The site on this Uma2 family endonuclease from Bacillales poses a mixed chemical problem. Its strands display hydrophobic side chains among acidic ones, with arginines on a neighbouring helix and histidines in a loop. A binder has to cover the nonpolar surface while offering partners to the charged and polar groups it takes away from water.

Target sequence: MPQEYTNGLSSYADYLQWDEDVRCEAFDGVIVNMTPSPTPGHQEIQLELSVEFGAFLRGKACKFFTAPLDVCLFATSETSNEEINNWVQPDLMIVCDPKKIDEKRIIGAPDLVIEILSPATARTDRLTKYNKYEEAGVKEYWIVDPHHETVEVFVLQDQSFERADVFTKSDAVKVSLFPDFEVQLNKIFP

Starting minibinder, 64 residues: MKVELTPESIESIRLVLDGVAFAIARLRRRGSSREPPRNWAEYGQKYVAAVLAHRAEEQAREAQ

A model of the two together, with the target as the first chain:
Amino acid sequence: MPQEYTNGLSSYADYLQWDEDVRCEAFDGVIVNMTPSPTPGHQEIQLELSVEFGAFLRGKACKFFTAPLDVCLFATSETSNEEINNWVQPDLMIVCDPKKIDEKRIIGAPDLVIEILSPATARTDRLTKYNKYEEAGVKEYWIVDPHHETVEVFVLQDQSFERADVFTKSDAVKVSLFPDFEVQLNKIFP
Amino acid sequence: MKVELTPESIESIRLVLDGVAFAIARLRRRGSSREPPRNWAEYGQKYVAAVLAHRAEEQAREAQ
């Protein structure tokens, strides 16, 4: 990834000029650490969540995606790449509006985002991404902590995360986005 | 409860402190014109309880 020596800000257009194997996230044009390589524990939780959500969503209109996949949180189909200065690669996400699904990326806010913590990313996931997902209109945000085996859930109401809860391994989490779906946490934390 | 000073227990303590710092920073960042989530106090209590219970279980297993 080349270093920006002017103003220190990058756009998605700049990012697309870089090596295709380079992945990073950006908030307001500031490049943050590349998405870390997942550990086996991270991968196992990602897989188990994918099984639960994938089975439920099979045959439904909403689509489930995992990283790597770019999400341009505040973009629309009319936003040029030079105007995009916020992009992420959530560990898992649900997108219900097919107009947000472009050939190579997601344009706009997913309906549900799940981030699985690592020590390197925990502060970003709790501070920066929480605020950005709220601002973008993500309806439900999950922070999964593999170390403490917790799931924190934040639900958007009236343009802000008005509900917050925490669940442990013995709990089932009702997915606010889908009233008839819940996830048993003992299935995702071994 | 007794906390052993291992790399794993140090990391656990740091993650708890980061979670507490997040809860405090969120209250401060919302400012005076925005209410915290209605159940924020309940959330904070549950979060701390969940983390402490998990650490106690880890310590019990390590002591065997």

All structures and outcomes here come from computation and scoring of the modelled interface, not from experiment.

The starting design, the first baseline, uses two helices. On helix 1, F22 rests against target R126, Y130 and F154, and R26 pairs with target E134. On helix 2, N39, W40, Y43, K46 and Y47 line the target's strands.

## Variant 1

With the swaps S12T, N39R and Y47D, predicted binding is reduced. In the baseline, S12 hydrogen-bonds to target H148, N39 to the backbone of target A164, and Y47 to target R126. The variant cannot be placed reliably, so its contacts are unknown. One plausible liability is D47, which brings a negative charge where the tyrosine lies against target E152 and V166. The baseline stands.

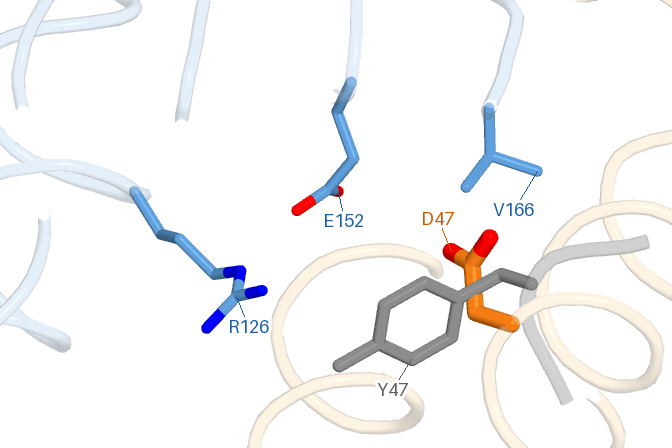
Y47D overlaid on the earlier pose, with the old side chain gray, the new one orange, and target R126, E152 and V166 blue. Here and below, any dashes link polar atoms that lie close in one sampled model; only those that persist from model to model count as bonds in the text.

## Variant 2

S9D, L27F and P36S together greatly improve predicted binding. On helix 1, S9 has no consistent partner, whereas D9 hydrogen-bonds to target H148, a natural pairing of carboxylate and imidazole. F27 reaches target E162, where L27 makes no lasting contact. S36 on helix 2 only grazes that glutamate, as the proline does.

The binder also shifts. L15 gains target R126, both L15 and S12 leave target H147, and E11 leaves target P119. The gain cannot be assigned to one swap, and all three enter the baseline.

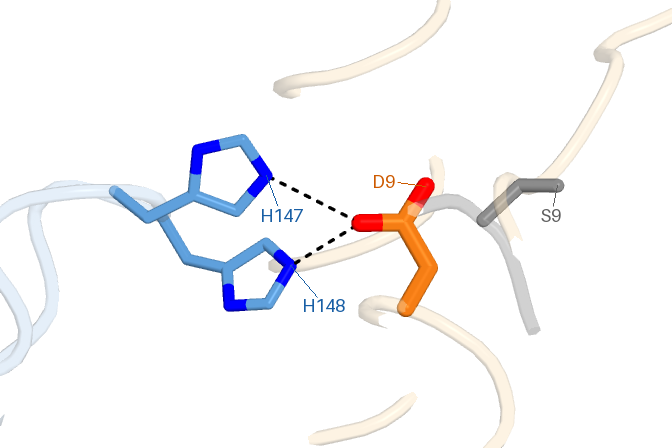
S9D near target H147 and H148, with the old binder overlaid on the new pose.

## Variant 3

The combination D9S, N39D and W40L is far inferior by the score. It alters D9, which bonds to target H148, N39, which bonds to the backbone of target A164, and W40, whose ring covers target Y130, F154 and A164. No dependable model of the complex emerges, so disruption of these contacts is only an inferred cause. None of the swaps is kept.

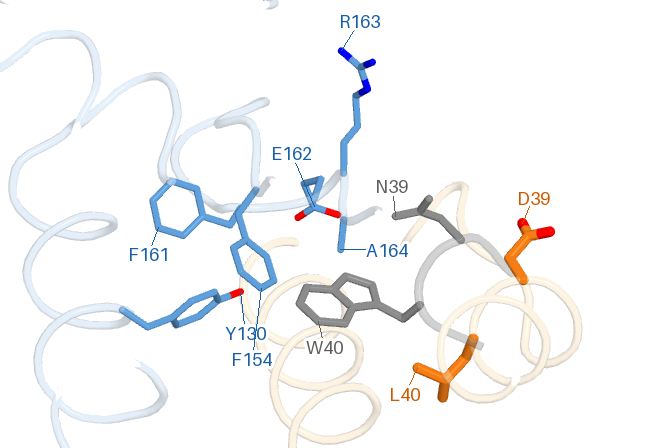
W40L and N39D overlaid on the earlier pose, near target Y130, F154 and A164.

## Variant 4

After E8A, V16A and N39T, predicted binding is sharply reduced. A8 loses the contact E8 makes with target H147, while trimming V16 removes only a glancing touch on target E152. T39 no longer bonds to the backbone of target A164, perhaps because threonine lacks the reach of the asparagine amide. Either helix could account for the loss, and the baseline is retained.

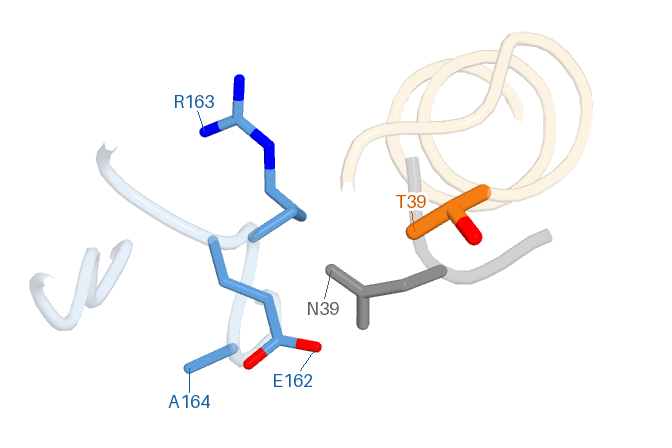
N39T beside target E162, R163 and A164.

## Variant 5

R30Y, Y43W and V51H give a far inferior score and are dropped. In the baseline, R30 forms a salt bridge with target E162, and V51 leans on target H148. Y43 hydrogen-bonds to target E152 and lies across target F154, A164, D165 and V166. The variant's placement is too uncertain to read, but losing a positive charge and enlarging a well-surrounded ring are both possible costs.

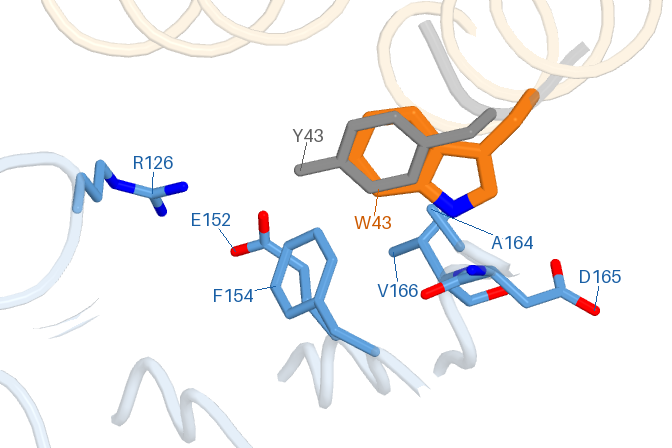
Y43W overlaid on the earlier pose, among target E152, F154, A164 and V166.

## Variant 6

With E42R, Y43R and R55A, predicted binding is greatly reduced. Binder position 42 has no regular partner before or after, and A55 gives up only a faint contact with target H147. R43 forms a salt bridge with target E152 but also approaches the positive charge of target R126, which may offset the benefit. Nearby, N39 loses its hydrogen bond and W40 comes away from target F154 and A164. New contacts elsewhere, including D18 with target R123, do not rescue the variant.

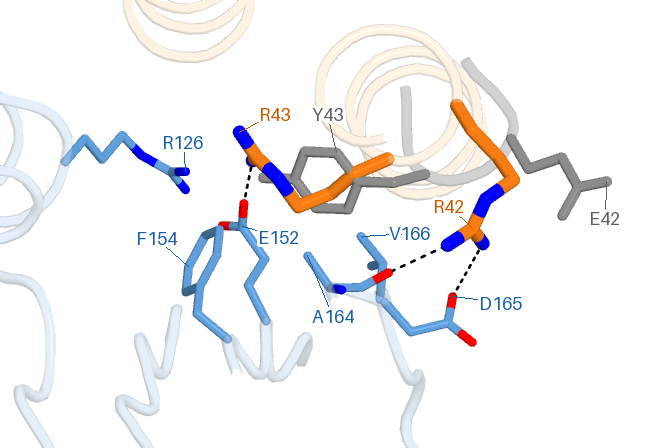
Y43R and E42R, with target R126, E152, F154 and V166.

## Variant 7

R55A alone improves predicted binding and joins the baseline. The arginine, late in helix 2, only brushes target H147, and the alanine has no stable contact, so the contacts do not explain the gain. The result does suggest that the loss in variant 6 comes from its other swaps.

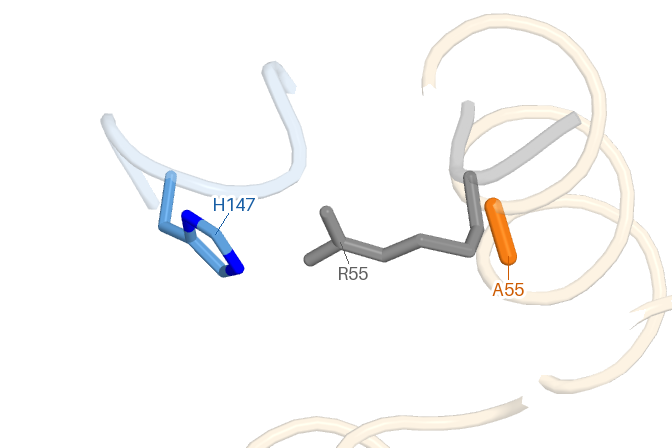
R55A near target H147.

## Variant 8

F27L leaves predicted binding essentially unchanged. Leucine rests against target E162 just as phenylalanine does, so the aromatic ring appears unnecessary in this setting. This hints that L27F is not the main source of the gain in variant 2. The baseline keeps F27.

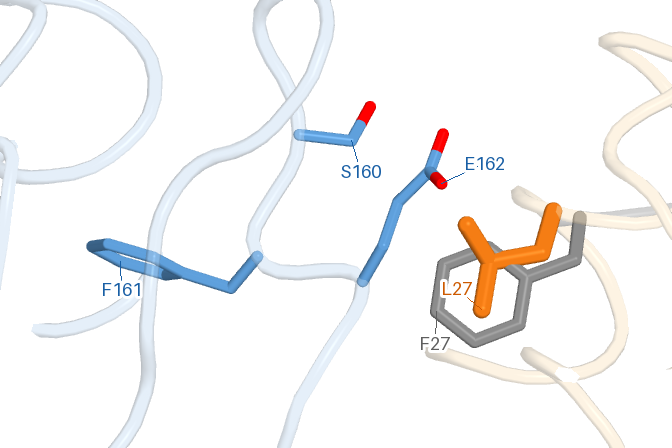
F27L beside target S160, F161 and E162.

## Variant 9

Combining F27L, S36A and Y43R strongly reduces predicted binding. In the current baseline, S36 hydrogen-bonds to target E162, and alanine keeps the contact but has no hydroxyl for the bond. R43 again pairs with target E152 but lacks the tyrosine's contact with target D165, and W40 loses a bond to the backbone of target E162. Since F27L is neutral alone, suspicion falls on the other two swaps. Nothing is carried forward.

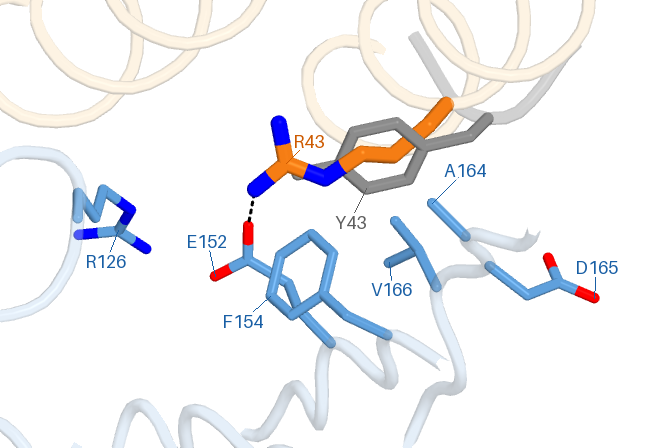
Y43R among target R126, E152, F154, A164 and V166.

## Variant 10

R30K, P37I and W40F make a design that is superior by the score. K30 keeps the arginine's hydrogen bond to target S160 and adds a salt bridge to target E162, which R30 does not make in the current baseline. Binder position 37 stays free of the target.

F40 gives up the tryptophan's contact with target Y130 and its bonds to the target backbone. It instead lies against target F154 and along the strand from F161 to A164. Better charge pairing and a closer fit of the smaller ring may both contribute. All three swaps pass into the baseline.

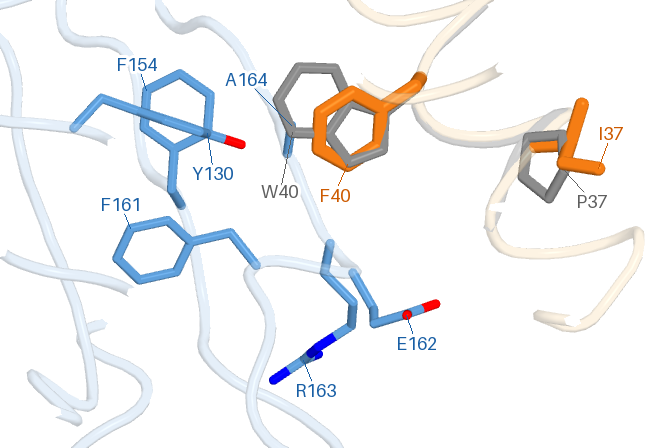
W40F and P37I, with target Y130, F154 and F161 through A164.

## Variant 11

For F27H, S36D and N39D, predicted binding is greatly reduced. D36 replaces a hydrogen bond to target E162 with a nearby negative charge, which probably repels it. D39 lacks the asparagine's donor group and loses the bond to the backbone of target A164. H27 merely skims target S160 and F161, and binder S32 loses its own bond to target E162. Carboxylates seem poorly suited to this acidic strand, and the baseline holds.

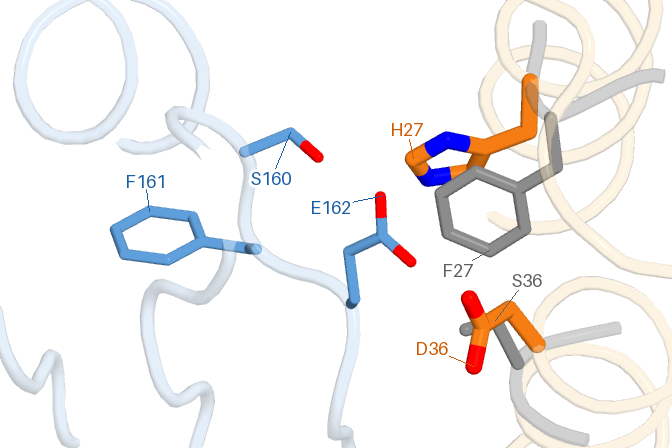
F27H and S36D beside target S160, F161 and E162.

## Variant 12

F27L, F40R and Y43A leave the score about level. L27 makes only light contact, and A43 retains just target A164 from the tyrosine's broad footprint. R40 stays against target F154 and hydrogen-bonds to target Y130. On helix 1, D18 gains a salt bridge with target R123, A23 meets target Y130, and L15 trades target R126 for A122.

These gains may compensate for the missing rings. Y43 is therefore not indispensable in every context, though the baseline stays as it is.

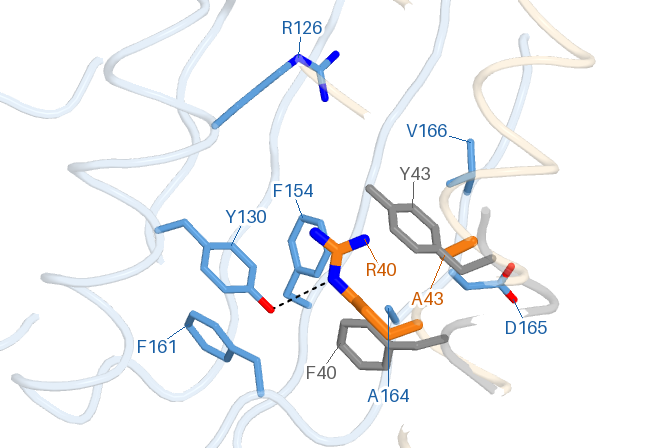
Y43A and F40R, with target Y130, F154, A164 and V166.

## Variant 13

Predicted binding is effectively unchanged by I37L. Neither isomer engages the target from this position on helix 2, which fits the lack of an effect. I37 remains.

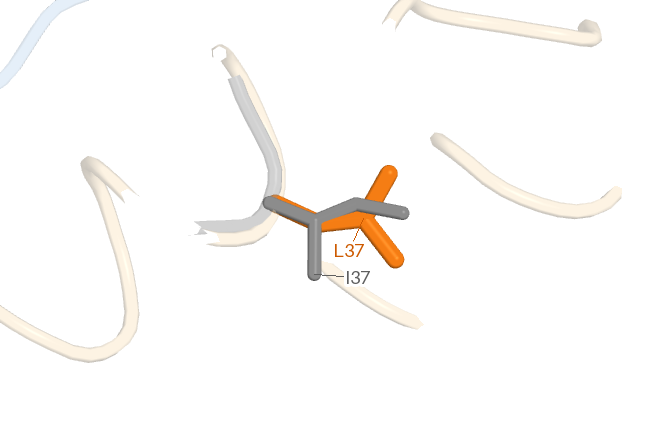
I37L, with no target residue close enough to be drawn.

## Variant 14

D9E, F27L and F40I are together inferior by the score. E9 still touches target H148 but does not hydrogen-bond to it, and neighbouring E8 loses target H147, so the same charge on a longer side chain may fit less well. L27 preserves the contact with target E162. I40 keeps only that glutamate from the surface the phenylalanine covers. The swaps are discarded.

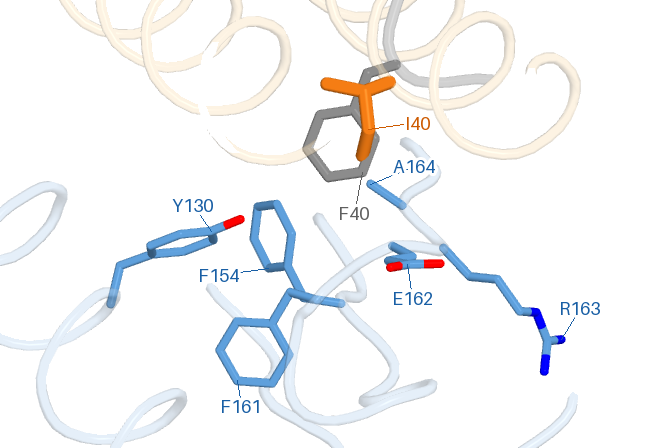
F40I near target F154, E162 and A164.

## Variant 15

With A21P, K30R and F40I, predicted binding is reduced. Binder position 21 has no regular target contact, but proline may distort helix 1. R30 bonds to target S160 and the backbone of Q159 while losing the salt bridge to target E162. I40 scarcely reaches target A164. Both variants carrying F40I lose coverage of the strand, suggesting that a branched chain substitutes poorly for the flat ring, though neither isolates it. The baseline is kept.

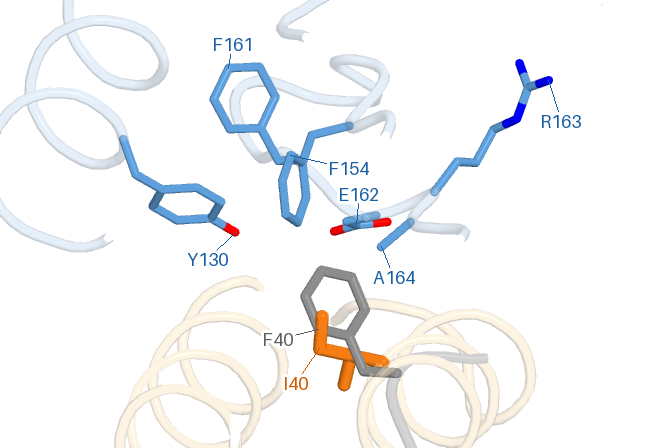
F40I with target Y130, F154 and F161 through A164.

## Variant 16

D9E, F27T and Y43W reduce predicted binding by a wide margin. E9 again lacks the hydrogen bond to target H148, and the short T27 hardly meets target E162. W43 still bonds to target E152 but loses the tyrosine's close packing against target E152 and D165. Binder E8, S36 and F40 also shed contacts, although Y47 gains some with target R126 and D145. The cost may be spread over several positions, and no swap is adopted.

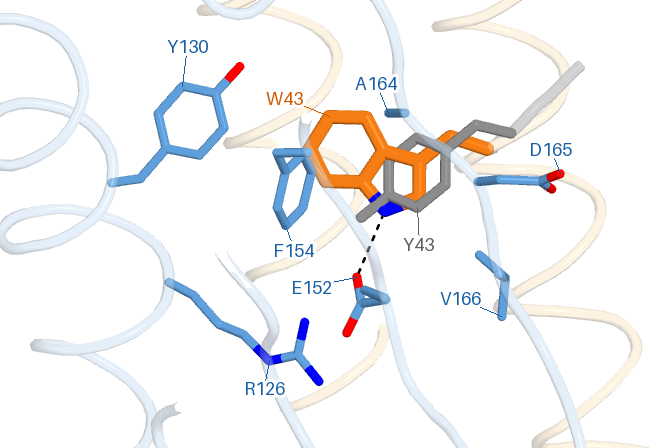
Y43W among target R126, E152, F154, D165 and V166.

## Variant 17

A21R makes no appreciable difference to predicted binding. Even the long arginine finds no consistent target partner, suggesting that this position on helix 1 faces solvent. The baseline retains A21.

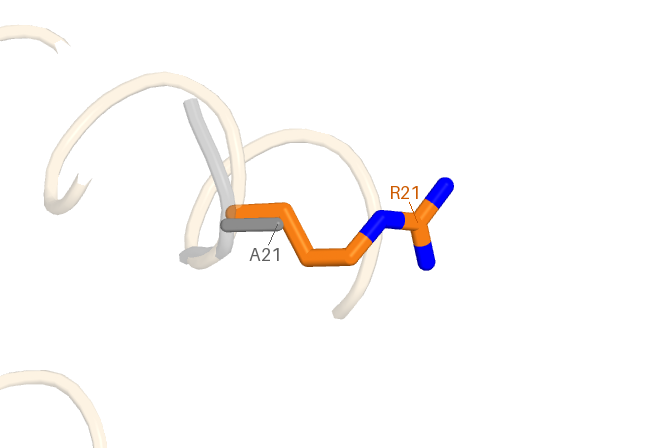
A21R, with no target residue within drawing distance.

## The final design

The best design is variant 10, which carries S9D, L27F, R30K, P36S, P37I, W40F and R55A. It is far superior to the start by the score, and its interface is predicted with confidence.

Final sequence: MKVELTPEDIESIRLVLDGVAFAIARFRRKGSSRESIRNFAEYGQKYVAAVLAHAAEEQAREAQ

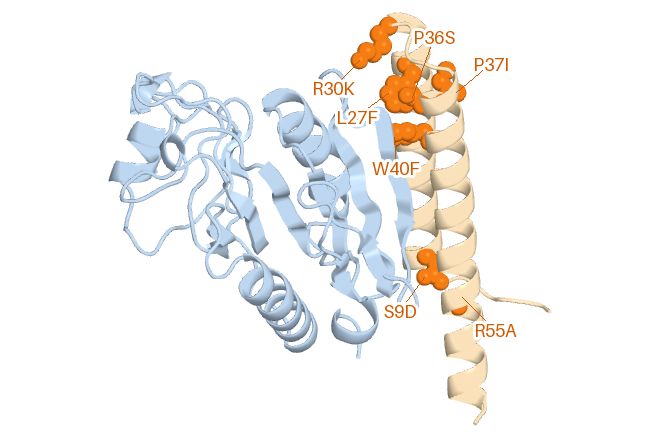
The whole final complex, with the target pale blue, the binder pale orange, and side chains that differ from the start as orange spheres.

## What the predictions favor

The modelled interface centres on helix 2. The predictions favor flat aromatic side chains at binder positions 40 and 43 over target F154 and A164, with the Y43 hydroxyl available to target E152. They also favor asparagine at binder position 39 for its bond to the target backbone: every variant replacing it scores lower, though always alongside other swaps. Binder Y47 bonds to target R126, while R26 and K46, which are never varied, pair with target E134 and D165.

Around target E162, the preferred designs offer a positive charge and hydrogen-bond donors, as binder K30, S32 and S36 do, with either phenylalanine or leucine at position 27. At the target's histidine loop, they place aspartate at binder position 9 and alanine rather than arginine at 55. Binder positions 21 and 37 tolerate the single swaps tried.

Because most swaps come in groups, the cautions are inferences. The predictions argue against acids at binder positions 36, 39 and 47, isoleucine at 40, and proline within helix 1. At binder position 43, alanine is tolerated in a variant that gains contacts elsewhere, but the long arginine and bulky tryptophan appear only in variants with greatly reduced predicted binding.